# Reshaping an antibody interface on a Bordetella transposase domain protein

The target is a transposase InsH N-terminal domain-containing protein from Bordetella ansorpii, possibly just one domain of it.

Target sequence: MKEPSMNAISMVDLDRTLSMSVARARHRPLLVKNRHKPWVWLVSHETWWRERQYLEYISDTHPLMILRGRLDRLLQDSHRADTLTQLAAQLNLKIDPQVLCRALCLQAAHAIQSIQMLYENIGYNMAYRHFVGVDTCVALWAYAEFEHEVRQIAGCHLVADLIDFAVAQSTAMPRAEGEFRSPGGYDHTVQAGVSISEDCDCGLKCLPPRVR

Starting antibody Fv: VH: EVKLHQSGAELVNPGASVKISCKAPGYLSFFLYVEWVKQRPGHGLEWIGEINEQTGETNYNEKFKDKATFTADTSSNTAYMQLSSLTSDDSAVYYCAKGSYQYWGQGTTVTVSS VL: DIELTQSPSSMYASLGERVTITCKASQDISSYLNWFQQKPGKSPKTLIYHAEFLADGVPSRFSGSGSGQDYSLIISSLEFEDMGIYYCLQSLNWPSTFGGGTKLELK

Predicted structure:
């Protein structure tokens, strides 16, 4: 039985006919097979862009977009940005520390009961995913990796301060339909204990306290 | 706009201790830090210190390190400050605050008799 | 410790007047500055947090600005209920410190 040639090509044929195959992909997605198994899709820039625009639309008046903008203004401050970079290095974080910070702010602002629920909501809710700053077309981190790193930074004073900012901002804004806040906060009691060099004045508030 | 509820006024003898409570309603329990502040009549405000209610970690102003002790009970959303070895200089109004000082308690007046 | 110097220490102003109170920090505090008002016998009331954000329930005639070491609280049109003492607070470094206050009185 002949394999349909219109929307699929082998790795060997792709290598042999690269320019023609790319031209085919401009018109409709082209499935590349490796040893008769689906491997990758070749898609046009226009198709990729159209699908992403559709998936990524969120109103500028959405409460989460307003909160994200205000939080970004604080995070763009060079002192805060440098402190988060230093924290990420000291804790050997693999996930962008701003992403982790926004996730914790989201958890608190929307009263998400656990880190597991936070992770799942980021995976299912496009507005949450956009708020946190995760590409909608990319697989999330493993849960264990996310949970570990969120717990590491949650005790940092800078992160705690941004969480309190997000809570304060969210109490002043209307909630999206069906959302609620419950008492008791969120599941993140693990403190990230780090020793920072005594040469940075701002570091005393922006990292876990130097408890001696 | 008193949003945090503190325990009532205290009249105590020199050398005694007092324990002041600060209870948050459920909708303010998401804030992590409780700040403690002292105000004497005719004086400004002094920061005593803070406690992270979730972790129990504390930061004290060096002036108050031997005077104040913070604790928190997360099950009741209540933070505590104990003041020990009281003197007349400790006579003041003591406030708690949460949410980076956005929400304040009503204050607790401590009077140390001579 | 970071010292906060408020200016003026007291002032008189008329209803409807624009009022500016300043707070100068002894070092860069990266907008970790709050403004609050206190009336006699009352708890402090927060007006501005993080230098520029209006606290919940605070009238829009209040605003905050500044960066680095220099910060201002602005009342665009003074009203009778605005009388009281105004304080700034920095929360960047331990210990957190307060300004000496600005007493605002009706002329």
């Amino acid at each position: 039985m002949k394999e349909p040639s219109m929307n699929a090509i082998s790795m060997v044929d792709l290598d042999r006919t690269l320019s023609m195959s790319v031209a085919r992909a401009r018109h409709r997605p082209l499935l590349v097979k490796n040893r008769h198994k689906p491997w990758v899709w070749l898609v046009s820039h226009e198709t990729w862009w159209r699908e992403r625009q559709y998936l990524e639309y969120i109103s500028d008046t959405h409460p989460l977009m307003i909160l994200r903008g205000r939080l970004d203004r604080l995070l763009q401050d060079s002192h805060r940005a440098d402190t988060l970079t230093q924290l990420a290095a000291q804790l050997n974080l693999k996930i962008d520390p701003q992403v982790l910070c926004r996730a914790l702010c989201l958890q608190a602002a929307h009263a998400i009961q656990s880190i597991q629920m936070l992770y799942e909501n980021i995976g299912y809710n496009m507005a949450y995913r956009h708020f946190v700053g995760v590409d909608t077309c990319v697989a999330l981190w493993a849960y264990a990796e996310f949970e570990h790193e969120v717990r590491q930074i949650a005790g940092c004073h800078l992160v705690a301060d941004l969480i309190d900012f997000a809570v304060a901002q969210s109490t002043a804004m209307p909630r999206a339909e069906g959302e609620f806040r419950s008492p008791g906060g969120y599941d993140h009691t693990v403190q990230a204990g780090v020793s920072i060099s005594e040469d940075c004045d701002c570091g005393l508030k922006c990292l876990p306290p130097r408890v001696r | 706009e008193v949003k945090l509820h503190q325990s009532g006024a205290e009249l105590v003898n020199p050398g005694a201790s007092v324990k002041i409570s600060c209870k948050a309603p459920g909708y303010l329990s998401f804030f992590l830090y409780v700040e403690w502040v002292k105000q004497r009549p005719g004086h400004g405000l002094e920061w005593i210190g803070e406690i992270n209610e979730q972790t129990g970690e504390t930061n004290y102003n060096e002036k108050f390190k031997d005077k104040a002790t913070f604790t928190a009970d997360t099950s009741s959303n209540t933070a505590y400050m104990q003041l020990s070895s009281l003197t007349s200089d400790d006579s003041a109004v003591y406030y708690c605050a949460k949410g980076s000082y956005q929400y304040w308690g009503q204050g607790t007046t401590v009077t140390v008799s001579s | 410790d970071i010292e906060l110097t408020q200016s003026p220490s007291s002032m008189y102003a008329s209803l409807g007047e624009r009022v500016t109170i300043t707070c100068k920090a002894s070092q860069d505090i990266s907008s970790y500055l709050n403004w609050f008002q206190q009336k006699p016998g009352k708890s402090p009331k927060t007006l501005i947090y993080h230098a520029e954000f209006l606290a919940d329930g605070v009238p829009s005639r209040f605003s905050g600005s500044g960066s680095g070491q220099d910060y201002s609280l602005i009342i665009s049109s003074l009203e009778f209920e605005d009388m009281g003492i105004y304080y700034c607070l920095q929360s960047l470094n331990w210990p957190s410190t307060f300004g000496g206050g600005t007493k605002l009185e009706l002329k």

Residues are numbered sequentially along each chain, without a standard antibody scheme. The site centers on two largely helical stretches of the target, Arg70 to Arg80 and His157 to Gln169. The light chain touches both, while the heavy chain meets the second and a loop running from Arg181 to Gln191.

No experiment backs these results: every structure and binding outcome is a prediction. Each round tests one substitution against the reference, the best design up to that point.

## The heavy chain's CDR-H2 and CDR-H1

Round 1 makes heavy T55N in CDR-H2, where Thr55 rests against the target's Gln191. Predicted binding is unchanged. Asn55 finds no lasting partner, which suggests that the Gln191 contact contributes little. The starting design remains the reference.

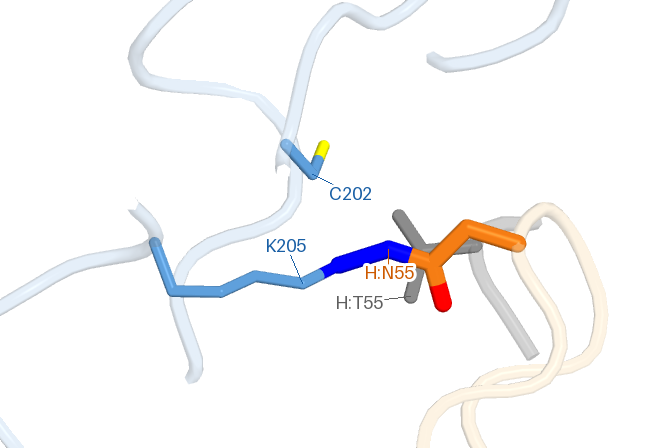
Heavy T55N with target Cys202 and Lys205, the old binder overlaid on the new pose; the old side chain is gray, the new one orange and target residues blue. Each close-up shows one of several predicted models, with close polar atoms joined by dashes; only those that persist from model to model count as bonds in the text.

Round 2 tries heavy E57A, removing a glutamate that has no consistent contact with the target. The variant is about as good a predicted binder as the reference and is not kept. Ala57 makes no contact either, so the charge appears dispensable in this pose.

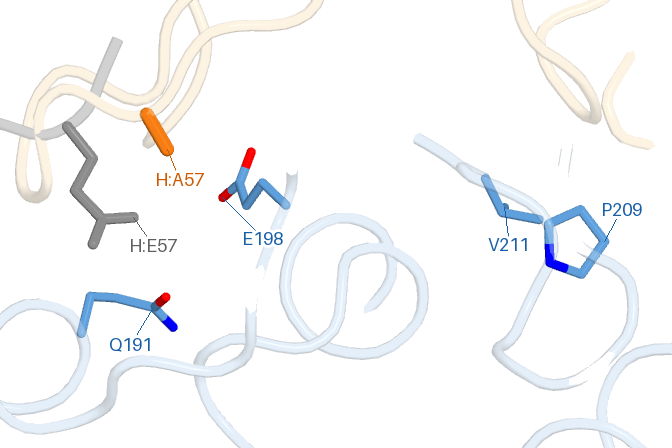
Heavy E57A with target Gln191, Glu198, Pro209 and Val211.

In round 3, heavy F31K replaces a CDR-H1 ring that lies across the target's Asp164, Val167 and Ala168. Predicted binding holds level, and Phe31 stays. The pose shifts, with Lys31 forming a salt bridge to Asp164 and heavy Ser100 hydrogen bonding to the same residue. Heavy Phe30, however, loses part of its packing, including Val167. The polar gains may simply offset the nonpolar losses.

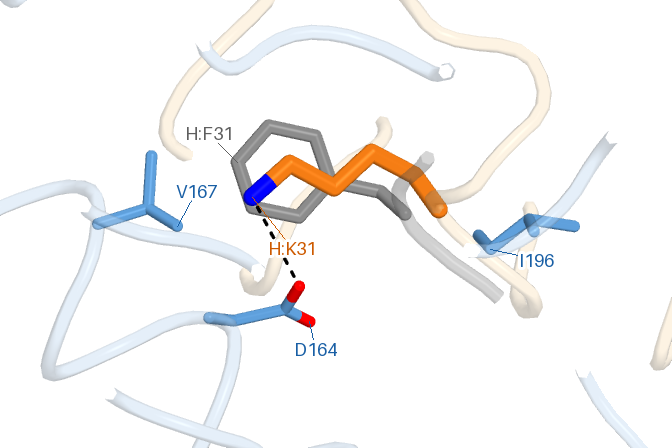
Heavy F31K with target Asp164, Val167 and Ile196, the old binder overlaid on the new pose.

## CDR-H3 and CDR-L2 along the target's helices

Round 4 introduces heavy Q102D in CDR-H3, where Gln102 only grazes the target's Ala168. Predicted binding is sharply reduced, and the substitution is dropped. The variant cannot be placed on the target with confidence, leaving no new contacts to read. One possibility is that a carboxylate is unwelcome beside nonpolar Ala168, one helical turn from acidic Asp164.

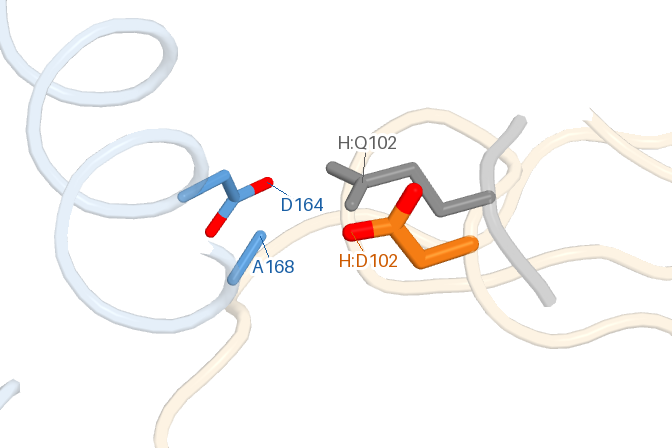
Heavy Q102D with target Asp164 and Ala168, the variant overlaid on the earlier design's pose.

Round 5 turns to light F53E in CDR-L2. Phe53 nestles among the target's Arg70, Arg73, Leu74 and Phe165. The result is a far poorer predicted binder with no reliable pose, so Phe53 is retained. Although the arginines might seem to invite an acid, their long side chains can also form a packing surface with Leu74 and Phe165. Glutamate probably cannot replace a ring there.

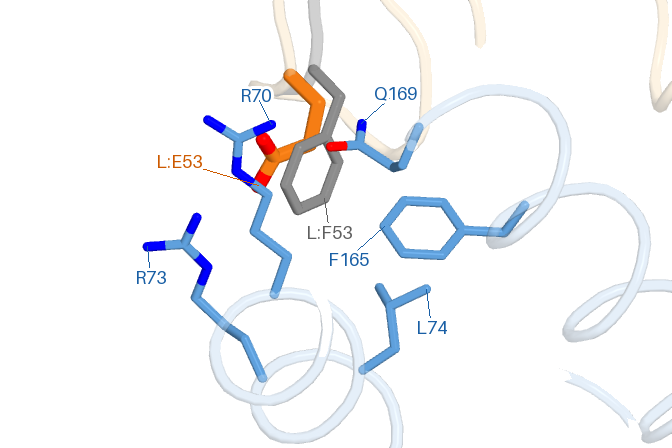
Light F53E with target Arg70, Arg73, Leu74, Phe165 and Gln169, the variant overlaid on the earlier design's pose.

Round 6 tests heavy G99E, at a CDR-H3 glycine with no regular target contact. It is predicted to destabilize the complex severely and is discarded. No trustworthy pose emerges. The added side chain may crowd the loop, restrict its backbone or bring negative charge too near the target's Asp164; this variant cannot separate those explanations.

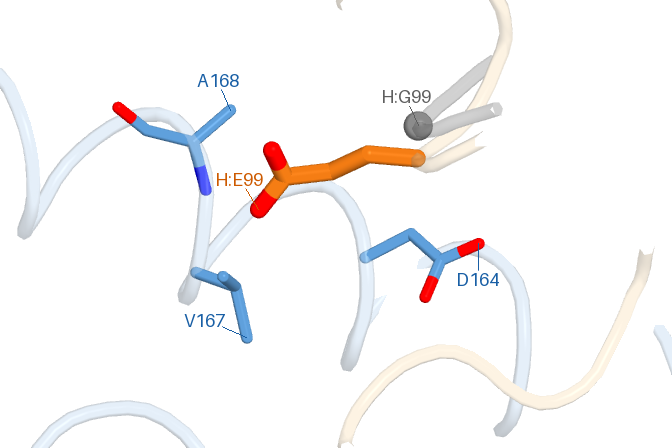
Heavy G99E with target Asp164, Val167 and Ala168, the variant overlaid on the earlier design's pose.

## CDR-L1 and CDR-H1

Round 7 makes light Y32S in CDR-L1, where the tyrosine leans on the target's Arg80. Predicted binding is improved, and this design becomes the reference. Ser32 hydrogen bonds to Arg80, and the pose adjusts: light Leu92 reaches the target's Val211, while heavy-chain contacts with the Gly184 to Gln191 loop are reshuffled. A small hydroxyl side chain may engage the arginine while letting the antibody settle in a way the ring prevents.

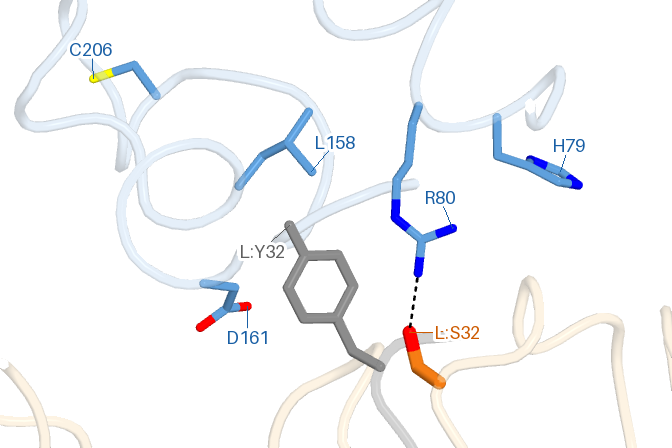
Light Y32S with target His79, Arg80, Leu158, Asp161 and Cys206.

Round 8 tries heavy G26N, at a CDR-H1 position that does not steadily touch the target. There is no real change in predicted binding, so Gly26 stays. Asn26 also lacks a partner. The pose moves and light Leu92 loses Val211, apparently at little cost.

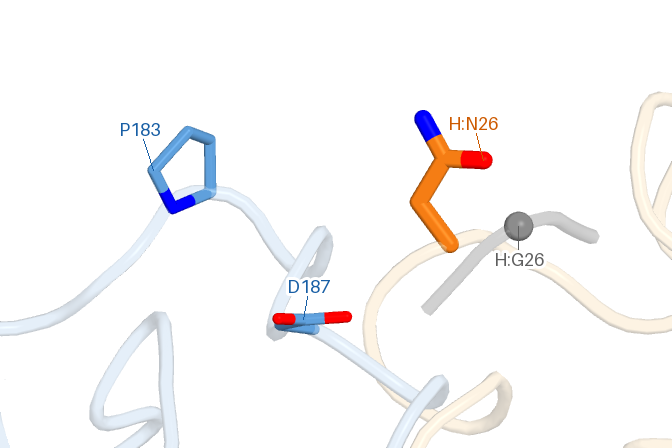
Heavy G26N with target Pro183 and Asp187.

## CDR-L3 and CDR-L1

In round 9, light L92F enlarges the CDR-L3 leucine that contacts the target's Val211 in the reference. The substitution is predicted to stabilize the complex and joins Y32S in a new reference. Phe92 packs against His79 instead. Its flat ring plausibly suits the histidine better than leucine suits the valine, which lies in a loop at the very end of the target chain.

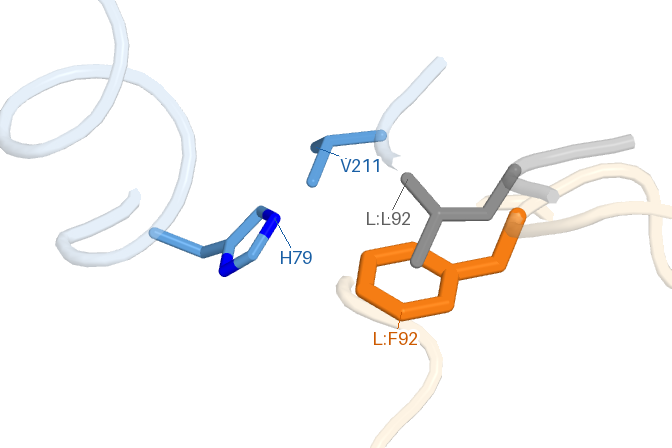
Light L92F with target His79 and Val211.

Round 10 makes light S96K. In the current reference, Ser96 hydrogen bonds to the target's Arg212. Predicted binding is reduced, and the serine is kept. Lys96 has no stable target contact, and as the pose shifts, light Trp94 loses Pro209 and heavy Leu32 loses its packing on Asp164. A new hydrogen bond from heavy Tyr103 to the target's Thr171 does not compensate. A long, positive side chain is probably a poor neighbor for Arg212.

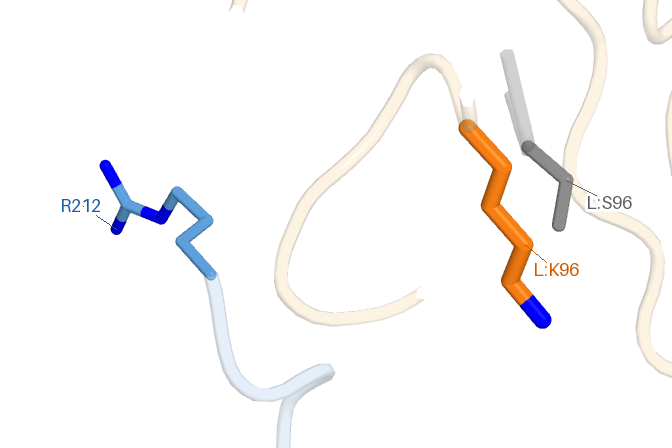
Light S96K with target Arg212.

Round 11, light S32Y, restores the original tyrosine in place of the serine that hydrogen bonds to the target's Arg80. This gives a poorer predicted binder, so Ser32 remains. Tyr32 again packs on Arg80, while light Ser30 loses a hydrogen bond to Asp77 and light Trp94 loses Pro209. The preference for serine therefore holds with either leucine or phenylalanine at light position 92.

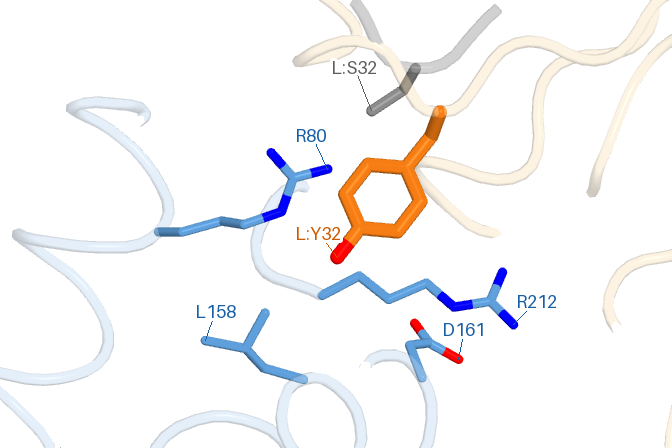
Light S32Y with target Arg80, Leu158, Asp161 and Arg212.

Round 12 adds a methyl group through light S30T. Ser30 hydrogen bonds to the target's Asp77 and also makes a backbone hydrogen bond with Arg80. Predicted binding is greatly reduced, and the reference stands. Thr30 still hydrogen bonds to Arg80 but only packs against Asp77. Branching may disturb a snug polar arrangement, though these modest contact changes do not explain so large a loss.

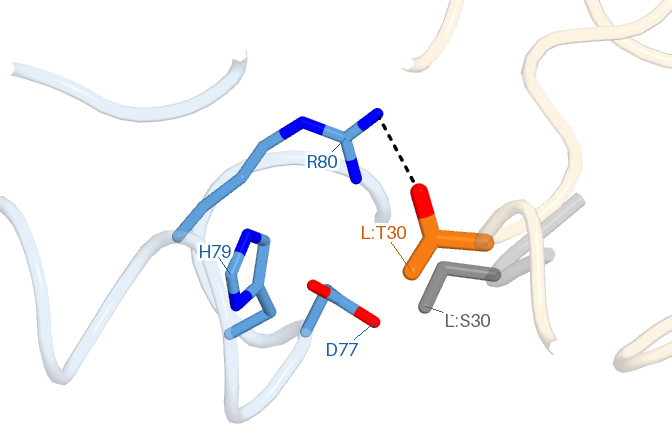
Light S30T with target Asp77, His79 and Arg80.

## CDR-H1 near the target's Val167

Round 13 tests heavy F30H, where Phe30 now lies against the target's Val167. Predicted binding is essentially unchanged, and the substitution is not adopted. His30 keeps Val167 and adds Tyr186, suggesting that a smaller, more polar ring serves about equally well.

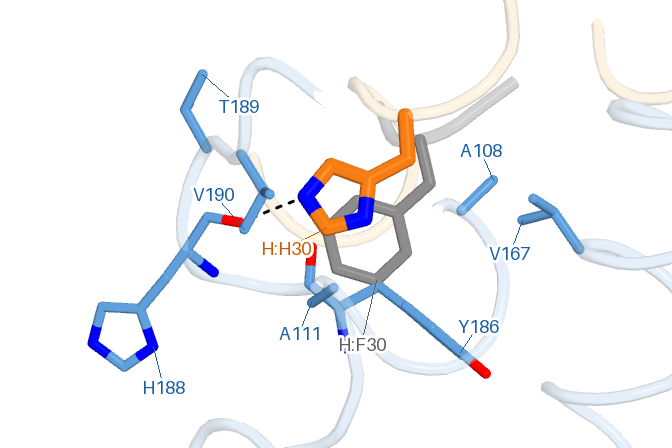
Heavy F30H with target residues including Ala108, Val167, Tyr186 and His188.

Round 14 makes heavy F31L, replacing the ring that covers the target's Asp164, Val167 and Ala168. The variant is a better predicted binder and becomes the reference. Leu31 keeps Asp164 and Val167 but gives up Ala168. In the shifted pose, heavy Phe30 reaches Ala108, heavy Glu50 meets His157, and heavy Ser100 makes a backbone hydrogen bond with Asp164. Heavy Leu32 loses its contacts with Ala160, Ile163 and Asp164.

Lysine at position 31 also brings Ser100 to Asp164 in round 3, on an earlier reference, but without a net gain. Leucine may do better because it allows repositioning while still packing on Val167.

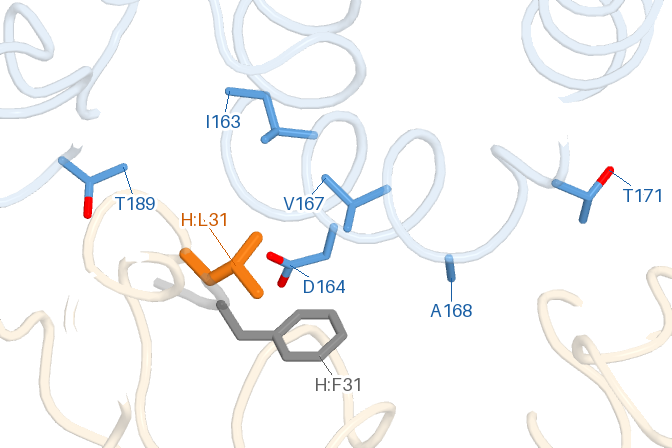
Heavy F31L with target residues including Asp164, Val167 and Ala168.

## CDR-L2 and CDR-H3

Round 15 tries light E52T, at a glutamate that forms a salt bridge with the target's Arg73. Predicted binding stays about the same, and Glu52 is retained. Thr52 has no persistent contact. The pose shifts, with light Phe53 losing Arg73 and Leu74, and light Leu54 losing its backbone hydrogen bond with Gln169. Meanwhile light Tyr49 hydrogen bonds to Gln169, light Ser30 does so to Asp77, and light Asp56 touches Ala172. These gains may balance the losses.

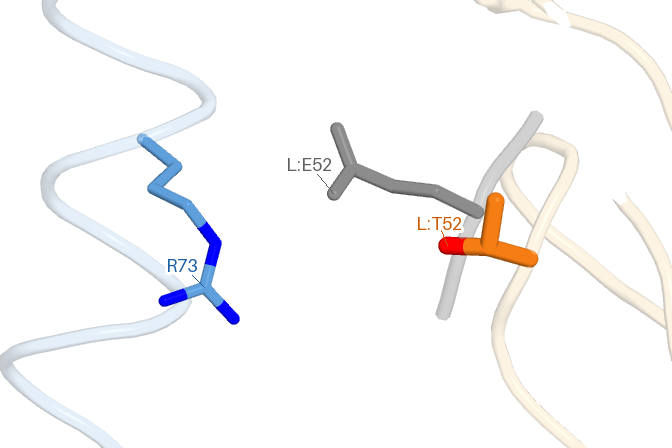
Light E52T with target Arg73.

Round 16 retests heavy Q102D in the current reference, where Gln102 packs against the target's Ala168. It is predicted to destabilize the complex strongly and is rejected. As in round 4, the pose is too uncertain to interpret. The same result in two backgrounds suggests that this position tolerates aspartate poorly, whether because of its charge or its shorter reach.

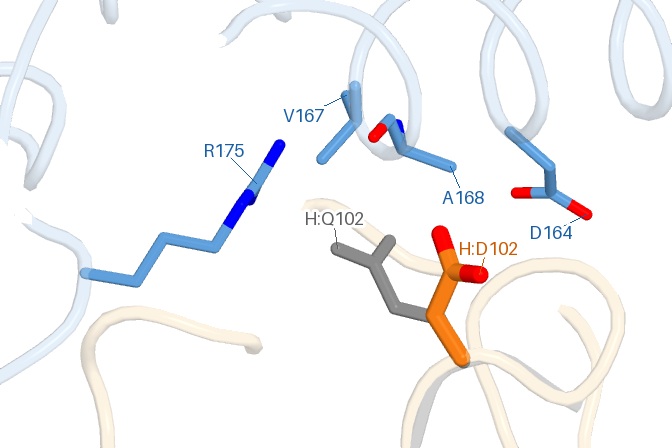
Heavy Q102D with target Asp164, Val167, Ala168 and Arg175, the variant overlaid on the earlier design's pose.

## The whole interface

The best design is the round 14 reference, carrying light Y32S, light L92F and heavy F31L. It is a far better predicted binder than the starting antibody, and its interface is modelled with confidence.

Final sequence: VH: EVKLHQSGAELVNPGASVKISCKAPGYLSFLLYVEWVKQRPGHGLEWIGEINEQTGETNYNEKFKDKATFTADTSSNTAYMQLSSLTSDDSAVYYCAKGSYQYWGQGTTVTVSS VL: DIELTQSPSSMYASLGERVTITCKASQDISSSLNWFQQKPGKSPKTLIYHAEFLADGVPSRFSGSGSGQDYSLIISSLEFEDMGIYYCLQSFNWPSTFGGGTKLELK

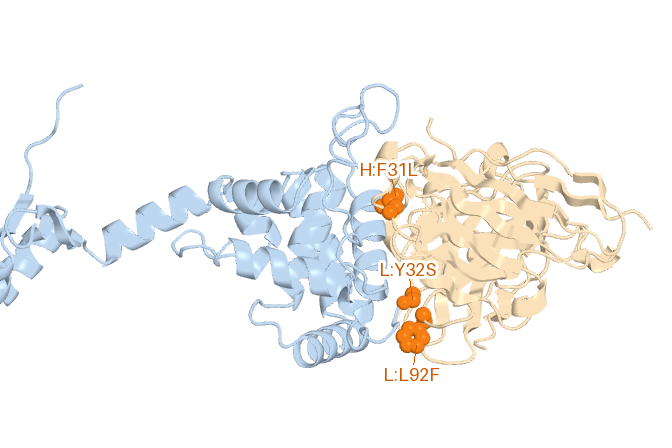
The final complex, with the target pale blue, the binder pale orange and side chains that differ from the start as orange spheres.

Around the target's His79 and Arg80, the predictions favor serines at light positions 30 and 32 to hydrogen bond with the arginine, and phenylalanine at light 92 against the histidine. They also favor keeping the ring of light Phe53 among Arg70, Arg73, Leu74 and Phe165. The neighboring salt bridge from light Glu52 appears replaceable.

Along the target's Asp164 to Ala168 helix, they favor a compact hydrophobic leucine at heavy 31, with Gly99 and Gln102 left in place in CDR-H3. At the target's C-terminus, small, neutral light Ser96 suits Arg212. Light Trp94 and heavy Glu50 also contact Arg212 in the final model, but neither is tested. Heavy Glu57 now forms a salt bridge with Arg210, so its earlier tolerance of alanine may no longer hold.

The predictions argue against glutamate at light 53 or heavy 99, aspartate at heavy 102, lysine at light 96, and extra bulk at light 30 or 32. Overall, they favor small polar side chains beside Arg80 and Arg212, and well-fitted nonpolar ones against His79, Leu74, Phe165 and Val167.